The target is the molybdenum cofactor carrier from Photobacterium.

Target sequence: MKKIISGGQSGADIGALDAAIGKQFPVGGFCPQGREPQINLDPTVYPLIEVDGGYRQRTKANIQHSDATVIFYDSDVLGGSELTLYLCIKSKTPYKLIDTSLVSAATAAKVLHSFTLRHDVKVLNVAGPSQSRSPEMYAFVKNTIECLIDHYVVC

Starting binder sequence: MEILDQTDNVILVKSKSGKLLLFTKAASGEWPVFDASEDVVDDYDPNRKWIPADKIFEYAANQ

Structure prediction before any mutation:
Amino acid sequence: MKKIISGGQSGADIGALDAAIGKQFPVGGFCPQGREPQINLDPTVYPLIEVDGGYRQRTKANIQHSDATVIFYDSDVLGGSELTLYLCIKSKTPYKLIDTSLVSAATAAKVLHSFTLRHDVKVLNVAGPSQSRSPEMYAFVKNTIECLIDHYVVC
Amino acid sequence: MEILDQTDNVILVKSKSGKLLLFTKAASGEWPVFDASEDVVDDYDPNRKWIPADKIFEYAANQ
């Protein structure tokens, strides 16, 4: 695995980008034009590409520009995560669902590491709920992705 | 109906009317249904149907 991408939404998306930035690991992704209004996405910090067409189009772009998608959720897959899941199935791209209510961040990282090896994942797209929908998701995803990256930067 | 994908936690079905219905297993053991065939943007539906596991294919067959 060489790169983490996400859609730049508060919560899971920014948790993944912050984990990778803090580990000096390559980041990217696609966000809606005008950026996420709940977060001031400084393009010098978050090198995301703005796309037209709103959440559906940027979600599609992130899936299409990755080798696999991980979808974090707390108990129920709802809202934008349902769209992400559908688009992964339709495009026949590998995906992994992680229920944060059932596993620790360390266990989630082990599961993801095995998943990324199985599918020879070089670019991982990270998806999940917003901060407002799942307030604890930022920290969980950040911790999980930090642990995952540790499997790849220790050579 | 046509089953397009099925895992322990995910079922995607094309109904006779052509709806693309995504079922995802919830913590309650019920499965909320999402109609992906409609051009609906990232929206909460408070009237979302929650389907018991043993009724998923019966529900899908009537769509």
């Amino acid at each position: 695995m060489k790169k983490i991408i996400s859609g730049g939404q508060s919560g899971a998306d920014i948790g993944a980008l912050d984990a990778a930035i803090g580990k000096q690991f390559p980041v990217g992704g696609f966000c809606p034009q005008g950026r996420e209004p709940q977060i001031n996405l400084d393009p010098t910090v978050y090198p995301l590409i703005e796309v037209d067409g709103g959440y559906r189009q940027r979600t599609k772009a992130n899936i299409q520009h990755s080798d696999a998608t991980v979808i974090f959720y707390d108990s129920d897959v709802l809202g934008g995560s349902e769209l992400t899941l559908y688009l992964c199935i339709k495009s026949k791209t590998p995906y992994k669902l992680i229920d944060t209510s059932l596993v620790s961040a360390a266990t989630a990282a082990k599961v993801l590491h095995s998943f990324t090896l199985r599918h020879d994942v070089k670019v991982l797209n990270v998806a999940g709920p917003s901060q407002s929908r799942s307030p604890e998701m930022y920290a969980f995803v950040k911790n999980t992705i930090e642990c995952l990256i540790d499997h790849y930067v220790v050579c | 109906m046509e089953i397009l994908d099925q895992t322990d936690n995910v079922i995607l079905v094309k109904s006779k009317s052509g709806k693309l219905l995504l079922f995802t297993k919830a913590a309650s053991g019920e499965w909320p249904v999402f109609d992906a065939s409609e051009d609906v943007v990232d929206d909460y539906d408070p009237n979302r149907k929650w389907i018991p596991a043993d009724k998923i294919f019966e529900y899908a067959a009537n769509q």

Every structure and binding effect here is inferred by computation rather than observed.

Does binding get worse or better with V to Q at position 10 of the starting binder, our first template? Worse, most likely. The valine sits on the second strand against the target's L85, and the glutamine design cannot be placed reliably. A polar amide probably suits that greasy spot poorly.

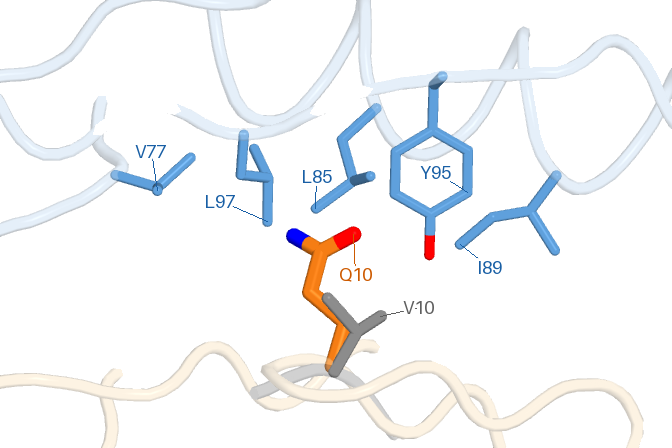
V to Q at position 10, overlaid on the template's pose, with the old side chain gray, the new orange, and target residues including L85 and I89 blue. These views use one predicted model apiece and draw its polar contacts as dashes; some don't hold up in repeat predictions, and the text doesn't count them.

Suppose we combine V to S at position 10, P to A at 32, A to V at 36 and W to F at 50: would that beat the template? Probably not; it would fall short. The original residues meet the target's L85, L78 and Y86, with binder W50 only grazing D76 and L78. No dependable pose emerges, and no single substitution can be blamed.

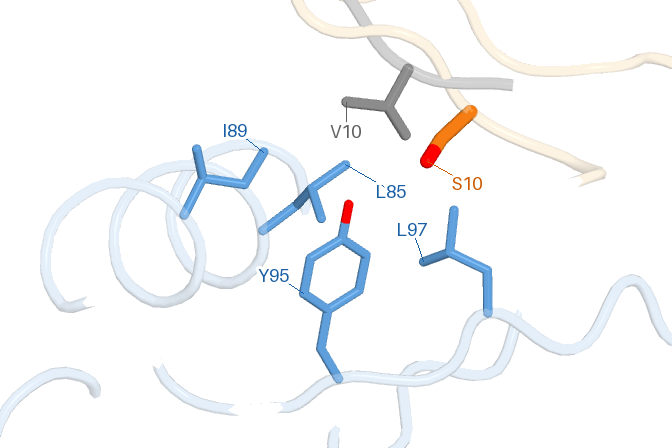
V to S at position 10, near target L85, I89, Y95 and L97.

Is the interaction likely to be reinforced by T to D at position 7, A to T at 26, V to G at 33 and Y to E at 44? No, likely undermined, and the binder's placement becomes uncertain. These positions touch the target lightly at most, so contacts explain little, though glycine may loosen the fourth strand.

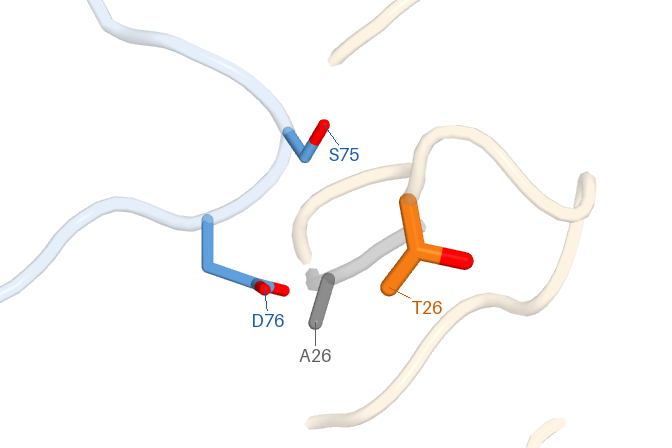
A to T at position 26, beside target S75 and D76.

Can you tell me whether binding gets worse or better with L to E at position 20? Far better, most likely. On the third strand, leucine simply rests against the target's Y86. Glutamate keeps that contact, hydrogen-bonds to the tyrosine, and lies against target K90, forming a salt bridge. This end of the target helix seems to reward a negative partner, and the design becomes the template.

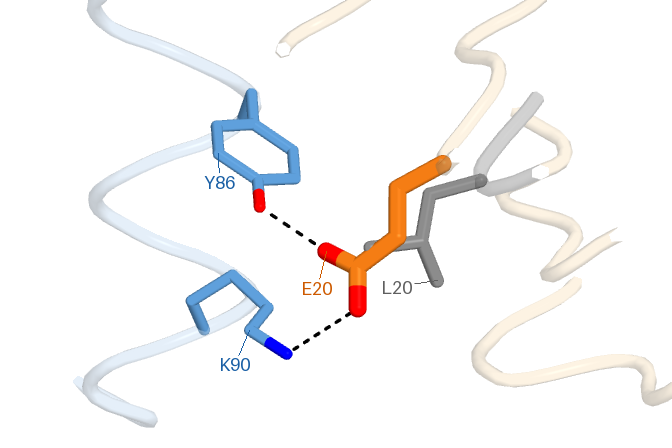
L to E at position 20, with target Y86 and K90.

If we built L to R at position 12, would it outdo the template? Probably not; it is expected to do worse. This second-strand leucine covers target Y86 and I89. Arginine trades I89 for K90, bringing like charges together, which may be the cost. Binder V10, E20 and L22 also lose their packing against L85, K90 and E82, respectively.

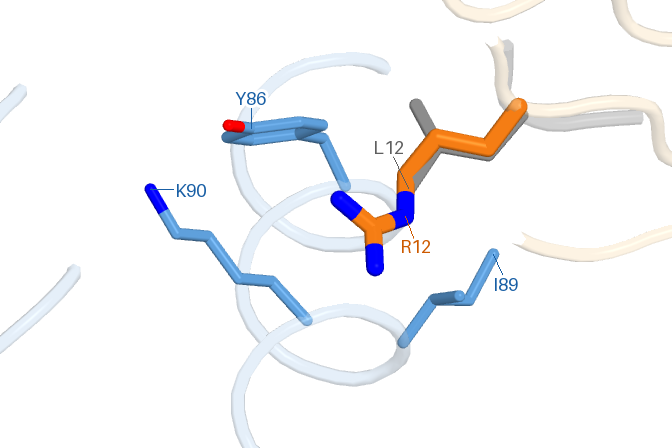
L to R at position 12, with target Y86, I89 and K90.

Would Q to K at position 6, T to V at 24, P to S at 32 and R to K at 48 strengthen the interaction? No, they would likely weaken it. Valine lacks the hydroxyl that bonds to the backbone of target V77, and serine gives up proline's snug fit against L78. Those losses are plausible causes, though not isolated, since binder K48 preserves the salt bridge to target E82 and position 6 makes no lasting contact.

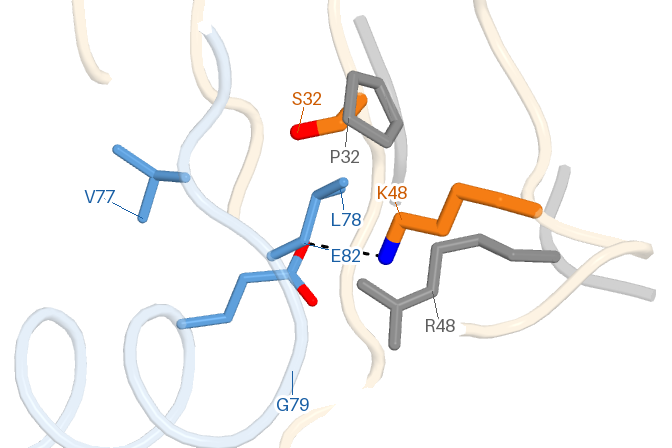
R to K at position 48 and P to S at 32, near target V77, L78 and E82.

Is binding worse or better with A to N at position 26? Worse, most likely. In this loop, alanine's packing on target D76 gives way to a hydrogen bond, but the binder's neighbouring A27 loses its backbone bond to the same aspartate. The new bond apparently does not repay what it displaces.

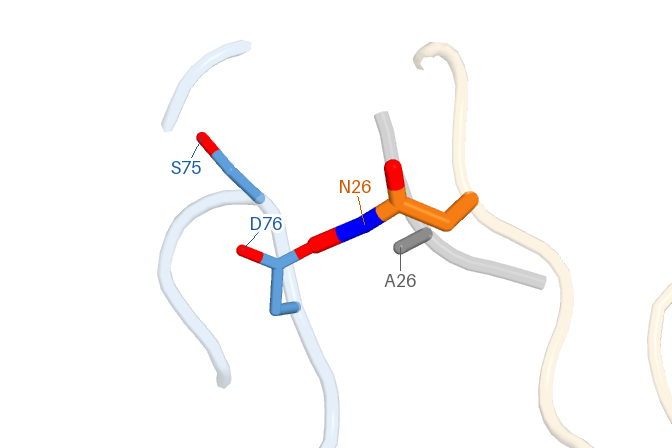
A to N at position 26, beside target S75 and D76.

Would a design with S to Y at position 37 beat the template? Probably not; they'd be even. The loop serine has no stable partner, and tyrosine merely brushes target Y86, so the extra bulk seems to buy little.

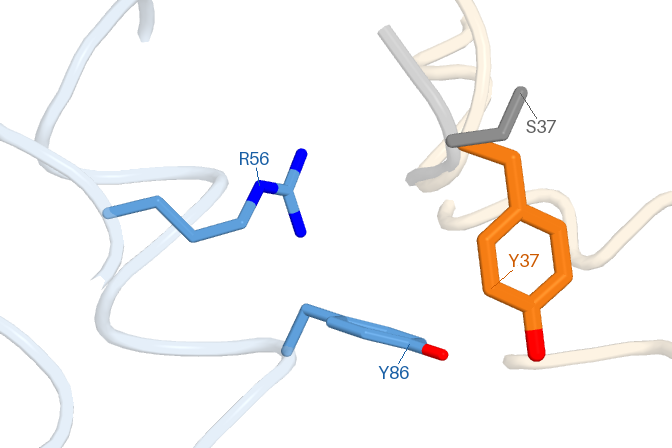
S to Y at position 37, near target R56 and Y86.

Is the interaction reinforced by R to N at position 48? No, likely left as is. This loop's salt bridge with target E82 becomes a hydrogen bond, while binder V40 picks up target L83. A neutral polar partner for E82 may suffice, but the template keeps arginine.

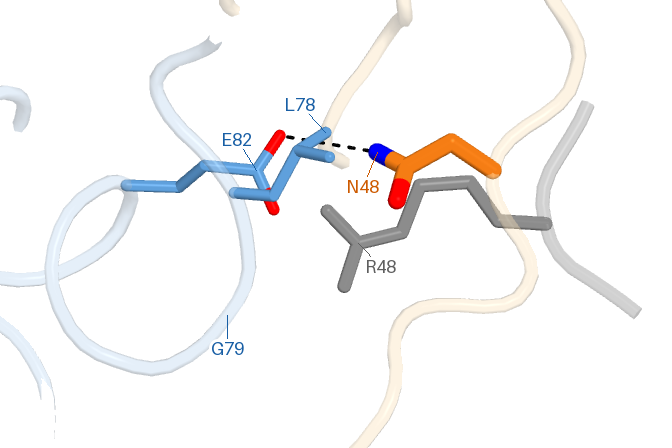
R to N at position 48, with target L78, G79 and E82.

Does F to W at position 34 make binding worse or better? Most likely neither. Both rings reach from the fourth strand to target E82 and L83, and tryptophan adds Y86. Binder V40 gains contacts too, but L22, A26 and W50 each give up some packing, perhaps cancelling the benefit. Phenylalanine stays.

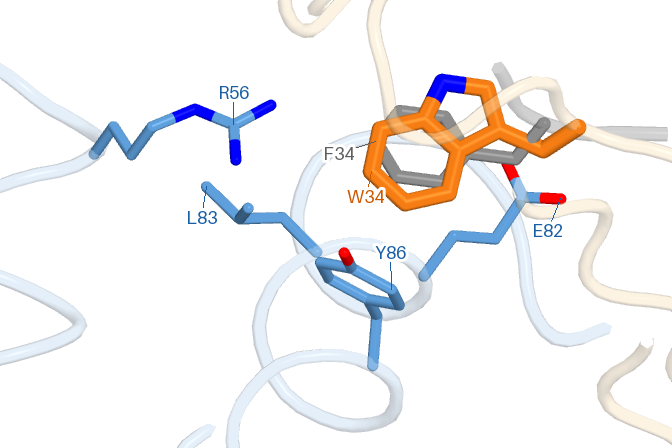
F to W at position 34, with target E82, L83 and Y86.

Assuming we made D to Y at position 5, would it be expected to bind better than the template? Most likely, yes. On the first strand, aspartate touches only target I89, whereas tyrosine also lies against Y95 and hydrogen-bonds to it. A ring tipped with a hydroxyl seems to suit this largely nonpolar patch, despite some lost packing at binder L12 and E20. This is now the template.

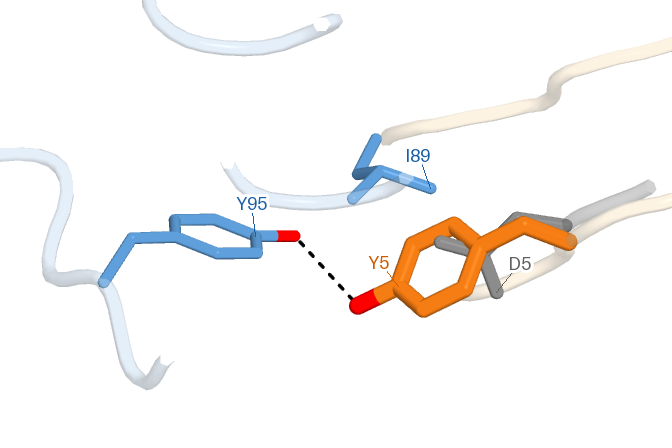
D to Y at position 5, with target I89 and Y95.

Do L to Q at position 12, L to R at 22, F to L at 34 and A to V at 36 reinforce the interaction? No, they likely undermine it severely. The original four cover the target helix at E82, L83, L85 and Y86, and the new design finds no trustworthy pose. Burying polar groups there is a plausible cause, but the effects cannot be separated.

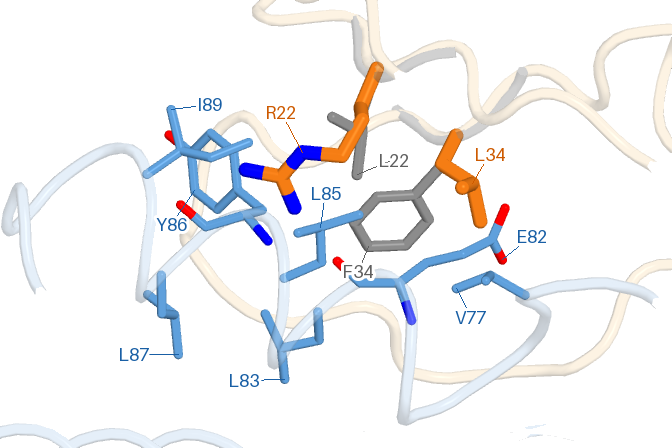
L to R at position 22 and F to L at 34, overlaid on the template's pose, near target E82, L83, L85 and Y86.

Which way does binding go with L to I at position 12, F to W at 34, Y to W at 44 and R to K at 48? Better, most likely. Isoleucine holds target Y86 and regains I89, while binder W34 extends to Y86. Lysine keeps the bridge to target E82, and position 44 still only skims R133. Fuller coverage of the helix may help, but tryptophan at 34 alone makes little predicted difference, and no one substitution earns the credit. All four enter the template.

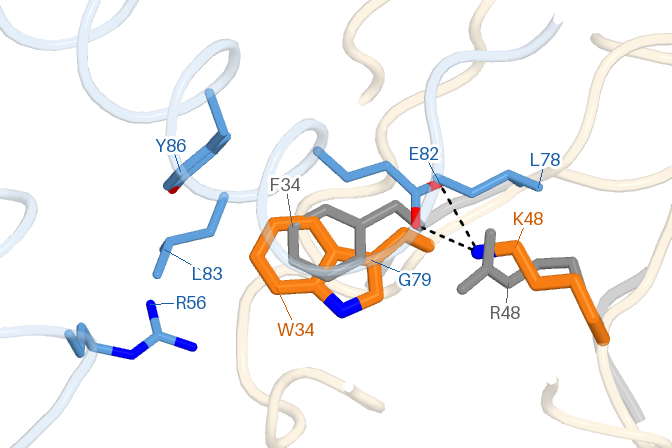
F to W at position 34 and R to K at 48, with target L78, E82, L83 and Y86.

Would K to L at position 48 improve on that template? Probably not; it would fall far short. Leucine settles against target L78 and abandons E82, while binder T24 loses its bond to the V77 backbone. Since asparagine is tolerated in an earlier template, the likely problem is losing a polar partner for E82, more than losing charge.

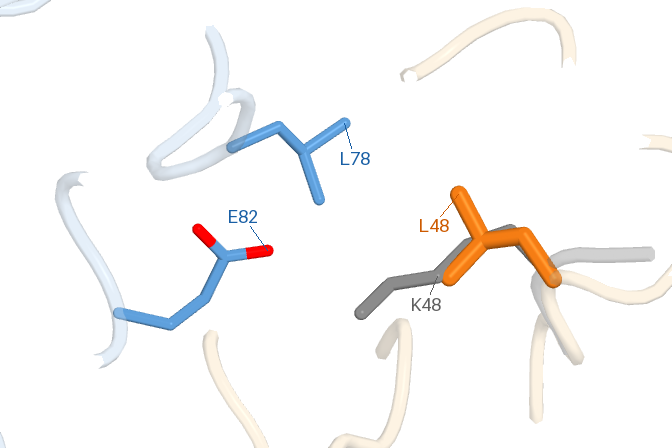
K to L at position 48, with target L78 and E82.

Is the interaction strengthened by V to I at position 33? No, likely weakened. Either side chain on this strand only grazes target E82, so the contacts do not explain the result.

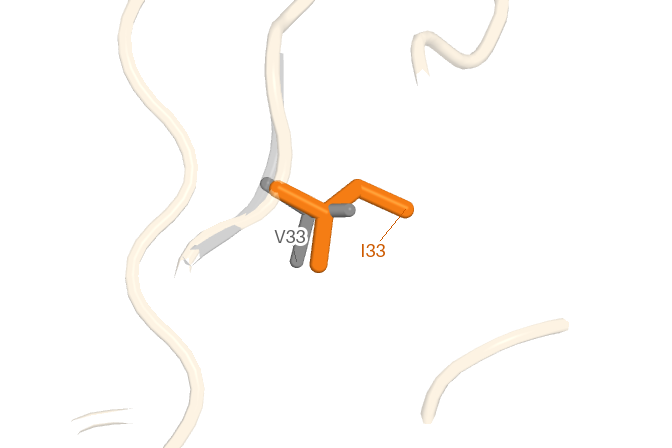
V to I at position 33, with no target residue close enough to draw.

Should we expect worse or better binding from P to S at position 32, W to F at 34, W to D at 44 and P to E at 46? Far worse, most likely. Position 32 loosens from target L78, position 34 releases Y86, and binder T24 and A26 lose a bond to V77 and packing on D76, respectively. Positions 44 and 46 remain peripheral. Several losses may be adding up.

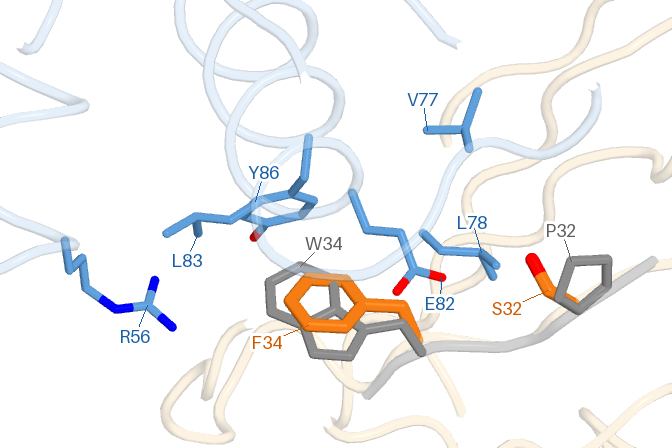
W to F at position 34 and P to S at 32, near target L78, E82, L83 and Y86.

If L to F at position 22 were built, would it beat the template? Probably not; it is predicted to bind less well. From the third strand, leucine meets target E82 and L85, and the ring adds Y86 and I89. Yet binder Y5 loses its bond to Y95, V10 leaves L85, and T24 stops packing against V77. The larger side chain appears to crowd its neighbours.

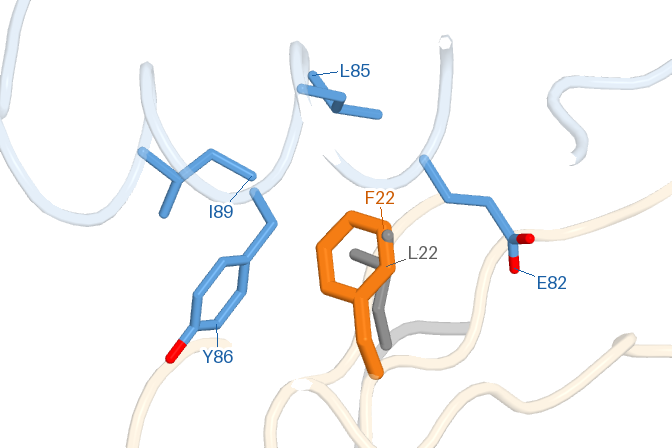
L to F at position 22, with target E82, L85, Y86 and I89.

The best design overall carries Y5, I12, E20, W34, W44 and K48, and is predicted to bind far better than the start, with a confidently modelled interface.

Its sequence is: MEILYQTDNVIIVKSKSGKELLFTKAASGEWPVWDASEDVVDDWDPNKKWIPADKIFEYAANQ

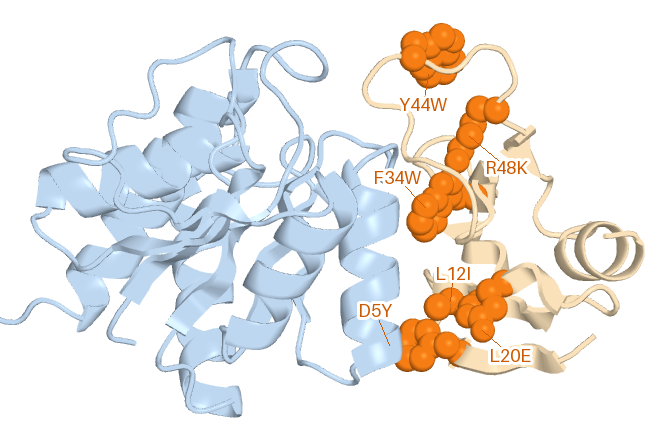
The whole final complex, with the target pale blue, the binder pale orange and side chains that differ from the start as orange spheres.

So what does this target want? The predictions favor nonpolar cover for its helix from E82 to I89: moderately sized aliphatic side chains at binder positions 10, 12 and 22, and an aromatic ring at 34. Around that core they favor matched polar partners, namely glutamate at 20 for target Y86 and K90, tyrosine at 5 for Y95, and a positive or hydrogen-bonding side chain at 48 for E82. Along the target's D76 to L78 loop, they favor keeping binder A26 and, on evidence from combined substitutions, T24 and P32. They disfavor polar or charged residues in the core, extra bulk at 22, leucine at 48, and new contacts that come at the expense of existing hydrogen bonds.